# A nanobody against an oyster C-type lectin

The starting design is a 115-residue nanobody modelled against C-type lectin domain family 4 member A isoform X2 from oysters (Ostreidae), possibly just one domain of that protein. All structures and binding effects here are computed, not measured.

Target sequence: MEEEPEETIECPGVWEENDGSKYCFVISKADWDLAERKCSMMGGHLVAIESESEDMWIYERMNFYTNITGPDAKWWSGGTDKDSEDIFYWQHSRQNLTFDKWNYGDPSGDKDENCLLLLLLDHWQDYPCSDEYSFICEK

Starting nanobody: QVQLVESGGGLVQAGGSLRLSCAASGFTVSTNSMAWYRQAPGKEREWVAAILVLINALKYADSVKGRFTISRDNAKNTVYLQMNSLKPEDTAVYYCYVFRRSGYWGQGTQVTVSA

A model of the two together, with the target as the first chain:
């Protein structure tokens, strides 16, 4: 098998540690597919949130970035329903969600491809994967 | 159905104070994060202050820290912005904002600070 050089990029901020994982909060915006590729180039993946404690820690960090992003900022995670109608899973692990913090009435059940968006002003929501937002990488 | 109505704006001298009110209907302020934004003539709308109910925190833009205080009265379903030590650069239309599946804005209230 021929090995190709892989382009890598650095976290534009710093890798922040929590409970054995590292997270990069990328303020520049990208659609979901580009965000996932950028996280991969950083040696990670879009964030997967698997517990209440992880969710609250990420929420507090999004709160920390408010002075740069404002409080209405939205951040891509690794959740998507692209390969399964109305069933969200974490793209990196291919595991269905075992923990969730969906906003009331979400996910919407829309047949379009949707990706899991984290909001400081609300809980989790599903948005079109083609929209551009900030994103969070995990490794 | 969601409505936000701002009031309390007006003309005030530099160094003065004003208290803005945002009366909410169609949802409860106790369970929804809310923010104040402002827009000066010829400028883009910028955030000023927010209540983040999920972590029970108050946030302020650097330009207003120590001078403005956001608060709420759950019984009146109203959010307030107390503005002290006002400066001419605080002159703007102030908007109340809530995000509930989409963003909702009030009509705005004019604050004018004279030198």
């Amino acid at each position: 098998m021929e090995e190709e050089p892989e382009e890598t990029i650095e976290c534009p901020g710093v890798w922040e540690e929590n409970d054995g994982s590292k997270y990069c909060f990328v303020i520049s915006k990208a659609d979901w597919d580009l965000a996932e590729r950028k996280c991969s180039m950083m040696g990670g993946h879009l964030v997967a949130i698997e517990s209440e404690s992880e969710d609250m820690w990420i929420y507090e960090r999004m709160n920390f970035y408010t002075n740069i992003t404002g409080p209405d900022a939205k951040w891509w995670s690794g959740g998507t329903d692209k390969d399964s109608e109305d069933i969200f899973y974490w793209q990196h692990s291919r595991q269905n969600l075992t923990f969730d913090k969906w906003n009331y009435g979400d996910p919407s059940g829309d047949k379009d491809e949707n990706c899991l968006l984290l909001l400081l002003l609300d809980h989790w929501q599903d948005y079109p994967c083609s929209d551009e937002y900030s994103f969070i990488c995990e490794k | 159905q969601v409505q936000l109505v701002e009031s309390g704006g007006g003309l005030v001298q530099a160094g003065g104070s004003l208290r803005l009110s945002c009366a909410a209907s169609g949802f409860t302020v106790s369970t929804n994060s809310m923010a104040w934004y402002r827009q000066a003539p010829g400028k883009e709308r910028e955030w000023v202050a927010a209540i983040l109910v999920l972590i029970n925190a108050l946030k302020y833009a650097d330009s207003v820290k120590g001078r403005f205080t956001i608060s709420r009265d759950n019984a009146k379903n109203t959010v307030y912005l107390q503005m002290n030590s006002l400066k001419p650069e605080d002159t703007a239309v102030y908007y109340c904002y809530v995000f509930r599946r989409s963003g909702y804005w009030g009509q705005g209230t004019q604050v004018t600070v004279s030198a």

Numbering is sequential along each chain, with no antibody scheme. The nanobody's CDR2 lies along a target helix running through Met56, Tyr59, Glu60 and Asn63. Binder Trp47 and Ala50 meet the loop at target Pro71, and binder Tyr97 hydrogen-bonds to neighboring Asp72. Binder Ser33 and Phe99 both touch target Leu121.

Each round is compared with the parent sequence, meaning the best design up to that point.

## CDR3 and the target's loops

Round 1 tries R101G, and the complex is predicted to be looser than the parent's. Binder Arg101, in CDR3, only brushes target Tyr104, Gly105, Asp122, Gln125 and Tyr127, yet the glycine variant has no reliable pose. Such light contacts hardly explain the loss, though glycine also removes a positive charge and may make the loop floppier.

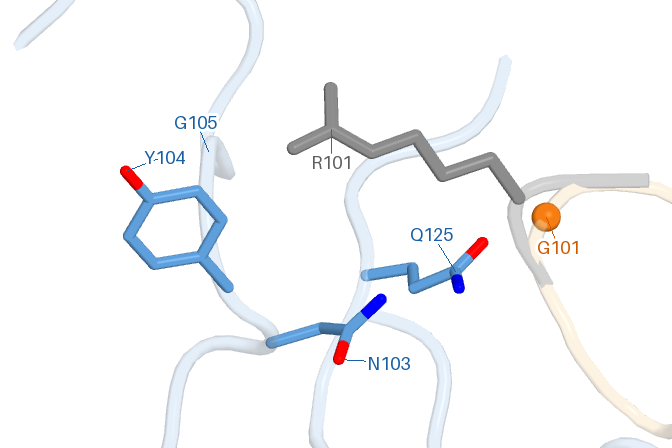
R101G overlaid on the parent's pose near target Tyr104, Gly105 and Gln125, with the old side chain gray, the new residue orange and target residues blue. In every panel, a dashed line is a polar contact in that particular model; a bond that most other predictions lack is treated as absent in the text.

Round 2 combines F99I and R100S, and predicted binding is reduced. In CDR3, Phe99 rests against target Lys74, Leu119, Leu121 and Asp122, while Arg100 just grazes Asp122. The variant cannot be placed with confidence. Isoleucine may cover this patch less fully than a flat ring, but the two substitutions cannot be separated.

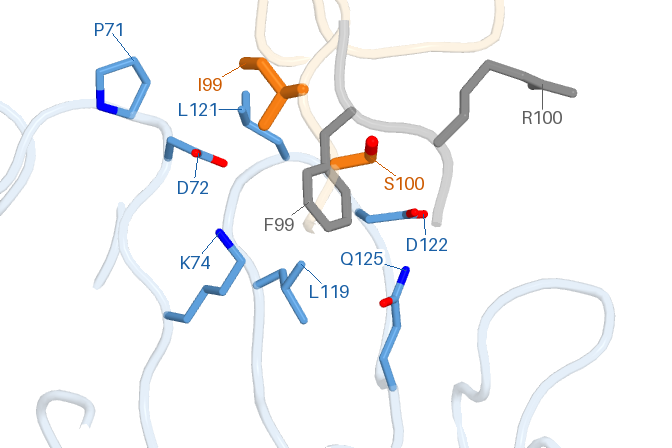
F99I and R100S overlaid on the parent's pose, with target Lys74, Leu119, Leu121 and Asp122.

## CDR2, CDR1 and the surface between helix and loops

In round 3, the I55D variant's computed binding strength shrinks. Binder Ile55 lies on the target helix against Met56, Tyr59, Glu60 and Asn63, and no dependable pose remains with aspartate. The likely problem is that a carboxylate replaces a greasy contact right beside Glu60, itself negative.

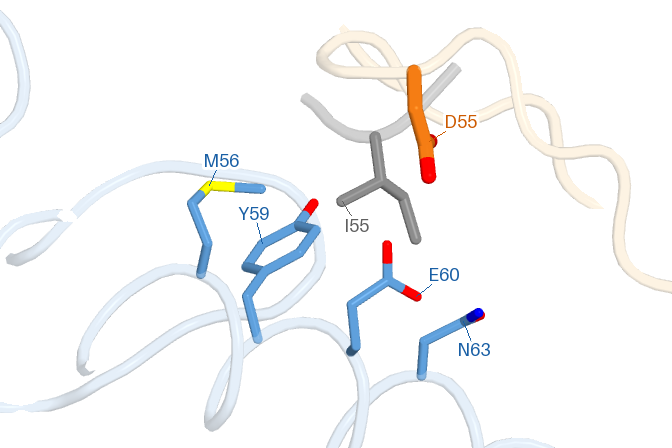
I55D overlaid on the parent's pose beside target Met56, Tyr59, Glu60 and Asn63.

Round 4 makes S33V, and recognition of the target is expected to deteriorate. Ser33, in CDR1, touches target Leu121. Valine looks like a natural partner for leucine, but the variant's placement becomes uncertain, perhaps because its extra bulk does not fit.

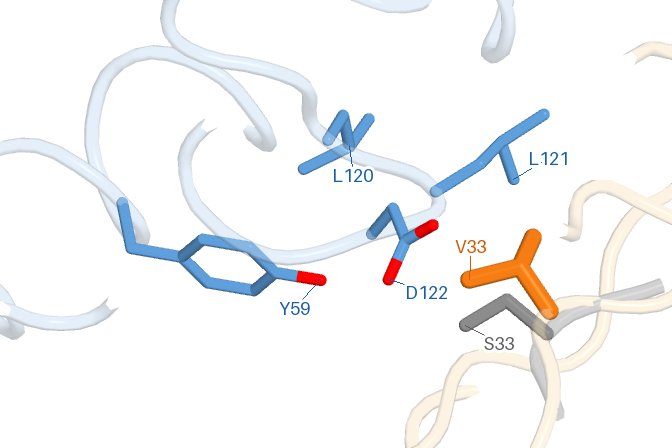
S33V overlaid on the parent's pose near target Leu120 and Leu121.

What L52Y does to modelled binding in round 5 is weaken it. Binder Leu52 sits between target Asn63 on the helix and Leu120 in a loop. With tyrosine there is no trustworthy pose, which suggests that a long, rigid ring is too much for this gap.

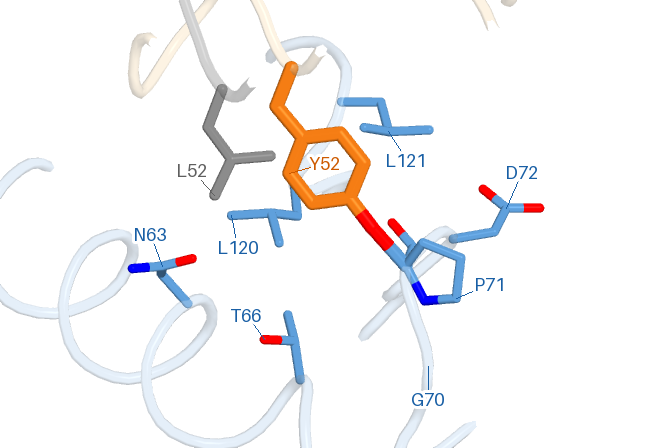
L52Y with target Asn63, Pro71, Leu120 and Leu121.

Round 6 pairs L54Y with R101F, and predicted affinity is compromised. Binder Leu54 contacts target Tyr59 and His123, while Arg101 has only its light contacts around Tyr104. The variant finds no settled position. Either crowding at 54 or the lost charge at 101 could be responsible.

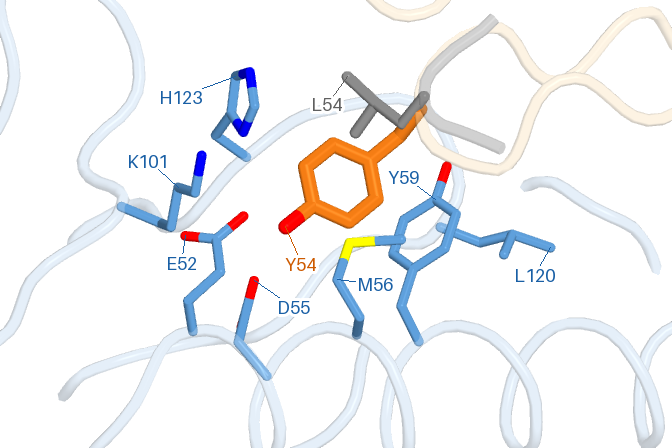
L54Y overlaid on the parent's pose near target Tyr59, Leu120 and His123.

Round 7 brings L52I and R100K, and the complex is predicted to be much tighter than the parent's. Binder Ile52 keeps the contact with target Leu120 but gives up Asn63. Lys100 makes no steady contact, where arginine skimmed Asp122.

These local changes do not explain the gain, and neither substitution can take the credit alone. In this model, however, binder Arg101 forms a salt bridge with target Asp106 and a hydrogen bond to the Tyr104 backbone, so CDR3 may be better seated. Both substitutions enter the parent sequence.

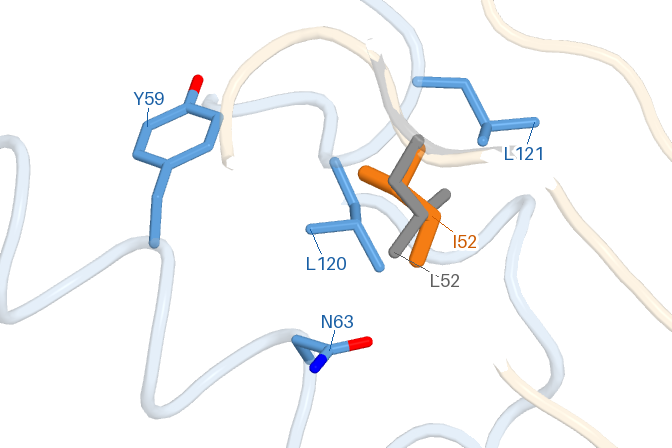
L52I with target Tyr59, Asn63, Leu120 and Leu121.

## Around target Pro71, Asp106 and Leu121

Round 8 tests A50V with R101T, and predicted binding is sharply reduced. Binder Ala50 lies against target Pro71, and Arg101 now reaches Tyr104 and Asp106. The variant yields no convincing pose. Threonine is short and uncharged, so it cannot keep the salt bridge, and valine may also crowd the proline.

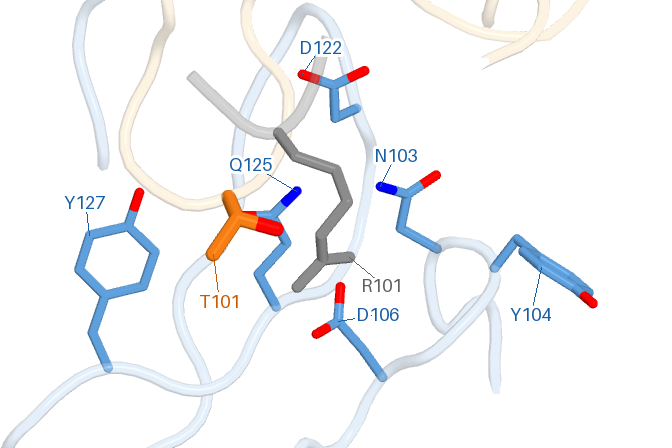
R101T with target Tyr104, Asp106 and Asp122.

For the S33T variant in round 9, modelled binding strength falls steeply. Threonine keeps the hydroxyl of binder Ser33 and adds only a methyl group, yet the pose becomes unreliable. Together with the valine result, this suggests very little spare room beside target Leu121.

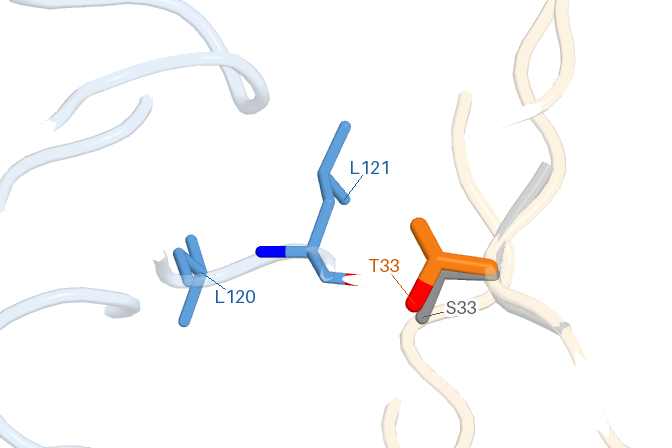
S33T overlaid on the parent's pose beside target Leu120 and Leu121.

Round 10 makes L54I, and recognition of the target is expected to improve. Binder residue 54 touches target Tyr59, Asp122 and His123 both before and after, so its partners do not explain the gain. Isoleucine branches closer to the backbone and may fit the same space more snugly. Ile54 is carried forward.

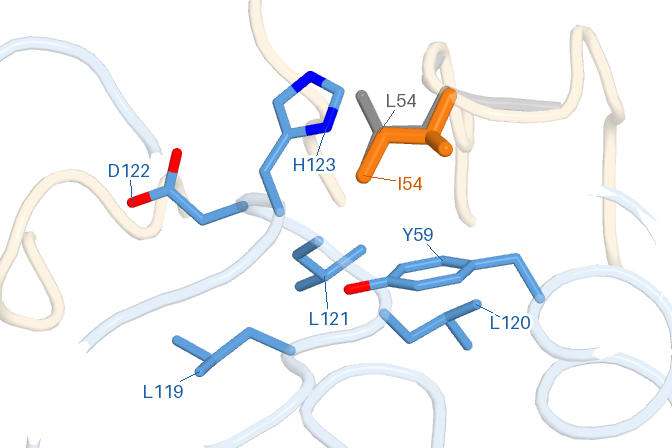
L54I with target Tyr59, Asp122 and His123.

Round 11 applies R101G to this newer parent, and it greatly weakens computed binding. Here binder Arg101 bonds to the target Tyr104 backbone, touches Gly105, pairs with Asp106 and uses its own backbone to hydrogen-bond to Asp122. Glycine leaves no dependable pose, plausibly because the side chain tethering CDR3 to this loop is gone.

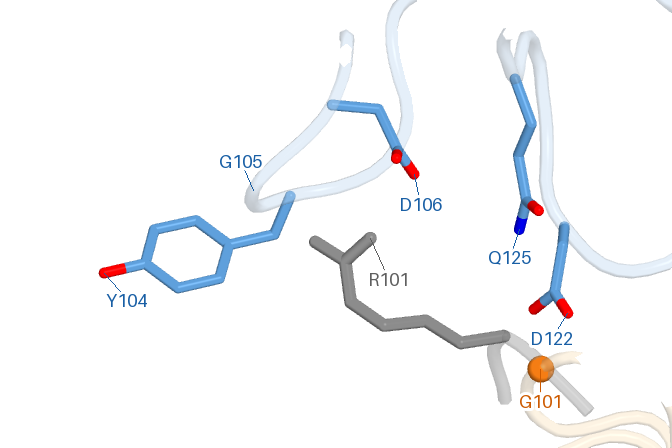
R101G with target Tyr104, Gly105, Asp106 and Asp122.

## Polar contacts and their neighbors

Round 12 combines I54L and K59D, and predicted affinity is badly compromised. In the parent, binder Ile54 meets target Tyr59, Asp122 and His123, while binder Lys59 hydrogen-bonds to the Asn63 backbone and leans on Thr66. The variant cannot be placed reliably.

I54L simply restores the round 7 design, which holds a pose, so K59D is the likelier cause of that loss. Aspartate is shorter than lysine and cannot donate a hydrogen bond to a backbone carbonyl.

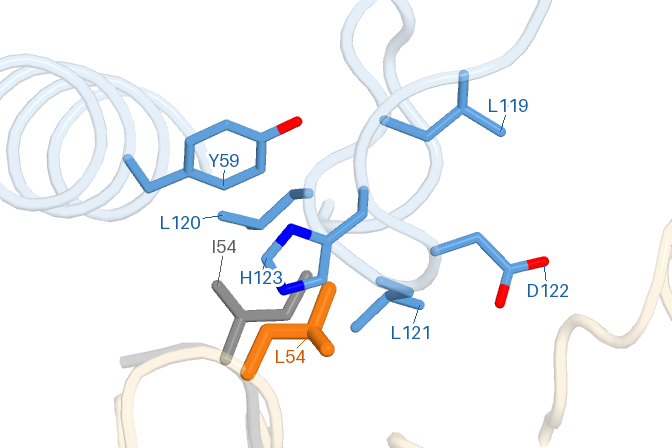
I54L with target Tyr59, Asp122 and His123.

With Y97D and R101G in round 13, the complex is predicted to be far looser than the parent's. Tyr97, in CDR3, hydrogen-bonds to target Asp72 and touches Leu121, while Arg101 holds the Asp106 loop. The modelling settles on no clear pose. Aspartate facing Asp72 should be repelled, but R101G alone is already very costly, so this round says little about position 97.

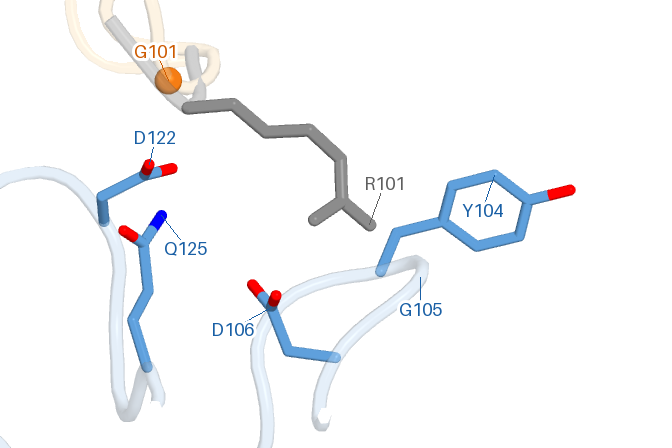
R101G with target Tyr104, Asp106, Asp122 and Gln125.

Predicted binding after A50L in round 14 is heavily reduced. Binder Leu50 still touches target Pro71, as alanine does, but the damage shows up nearby. Binder Trp47 loses target Gly70, and binder Tyr97 loses both its hydrogen bond and its packing with Asp72. The larger side chain seems to prop the loop away from the nanobody.

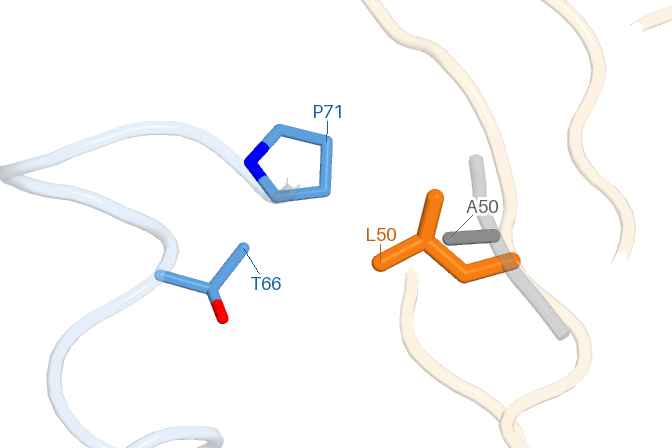
A50L with target Thr66 and Pro71.

Round 15 tries F99Y with R101E, and computed binding strength drops a long way. Binder Phe99 covers the patch around target Leu119 and Leu121, Arg101 pairs with Asp106, and the variant has no credible pose. Glutamate would turn that attraction into repulsion. The new hydroxyl at 99 might also fit poorly, but its effect is not isolated.

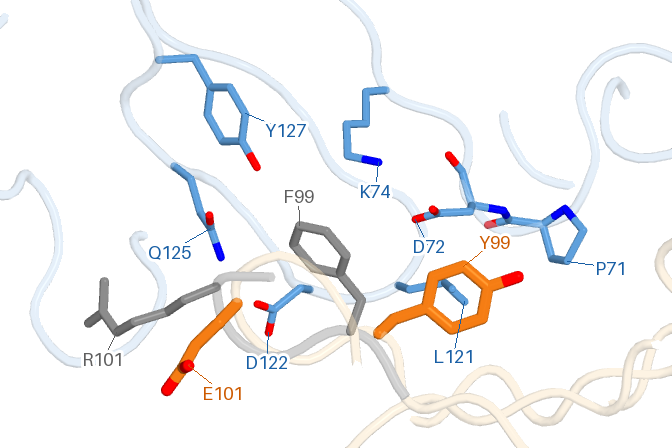
F99Y and R101E overlaid on the parent's pose, with target Lys74, Leu121, Asp122 and Tyr127.

## The Leu121 loop and the helix face

Round 16 makes S33P, and recognition is expected to deteriorate severely. Binder Ser33 touches target Leu121, whereas the proline variant's position is left unresolved. Like valine and threonine, proline is bulkier than serine close to the backbone. It also removes a backbone NH, which could disturb CDR1.

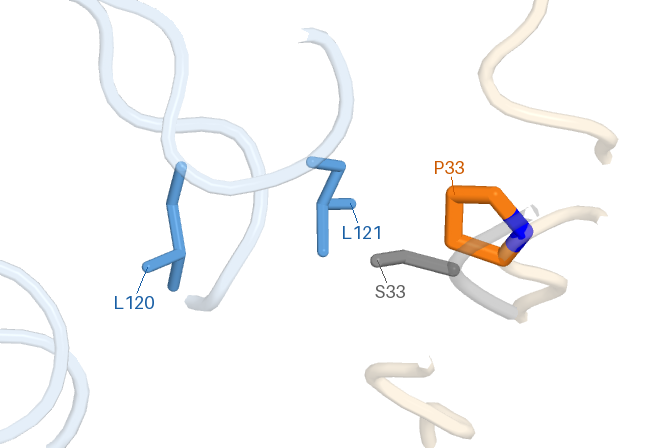
S33P with target Leu120 and Leu121.

In round 17, I55V greatly strengthens predicted binding. Binder Val55 keeps target Tyr59, Glu60 and Asn63 but no longer reaches Met56. Elsewhere, binder Ile52 gains contact with target Leu121, and Lys59 now rests against Asn63. Trimming one carbon may let CDR2 settle closer while keeping the nonpolar character that aspartate lacks. Val55 is kept.

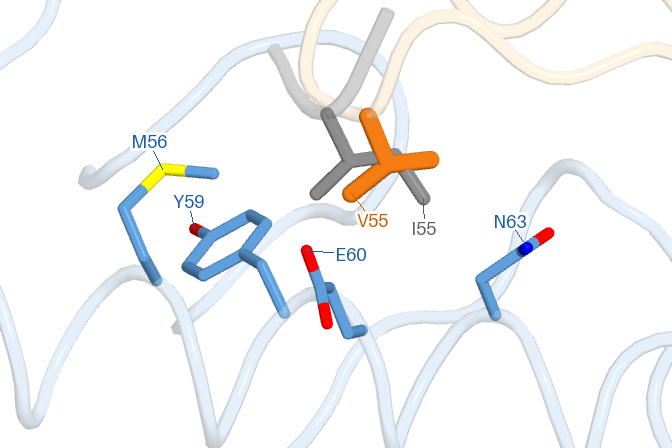
I55V with target Met56, Tyr59, Glu60 and Asn63.

## What this target wants from a binder

The best design overall is the round 17 variant, carrying L52I, L54I, I55V and R100K. Its interface is modelled with confidence, and it is predicted to bind far better than the starting design.

Final sequence: QVQLVESGGGLVQAGGSLRLSCAASGFTVSTNSMAWYRQAPGKEREWVAAIIVIVNALKYADSVKGRFTISRDNAKNTVYLQMNSLKPEDTAVYYCYVFKRSGYWGQGTQVTVSA

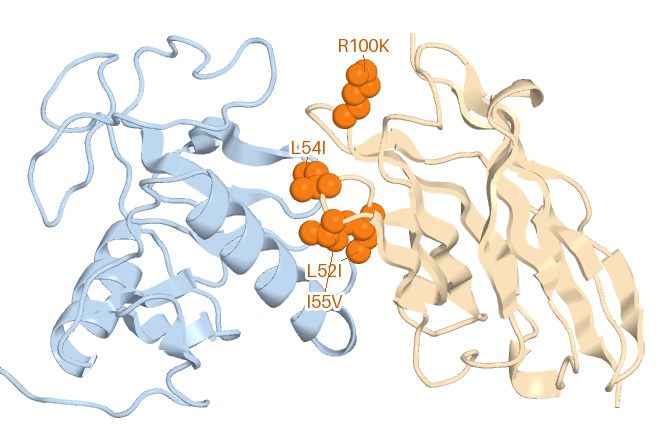
The whole final complex, with the target pale blue, the binder pale orange and the side chains that differ from the start as orange spheres.

The predictions favor compact, branched, nonpolar side chains in CDR2. Ile54 and Val55 lie along the target helix, and each is supported by a single substitution. Ile52 meets target Leu120 and Leu121, though its benefit cannot be separated from that of Lys100. Small residues are favored at the apparently tight spots, with binder Ser33 against target Leu121 and binder Ala50 against target Pro71.

The predictions also favor keeping the binder's long, positive side chains: Arg101 for target Asp106 and the Tyr104 backbone, and Lys59 for the Asn63 backbone. Binder Trp47, Tyr97 and Phe99 supply aromatic contacts, although Trp47 is never varied and the other two change only in pairs.

The things to avoid, by these predictions, are extra bulk at binder positions 33 and 50, tyrosine at 52, acidic residues at 55 and probably 59, and losing the arginine at 101.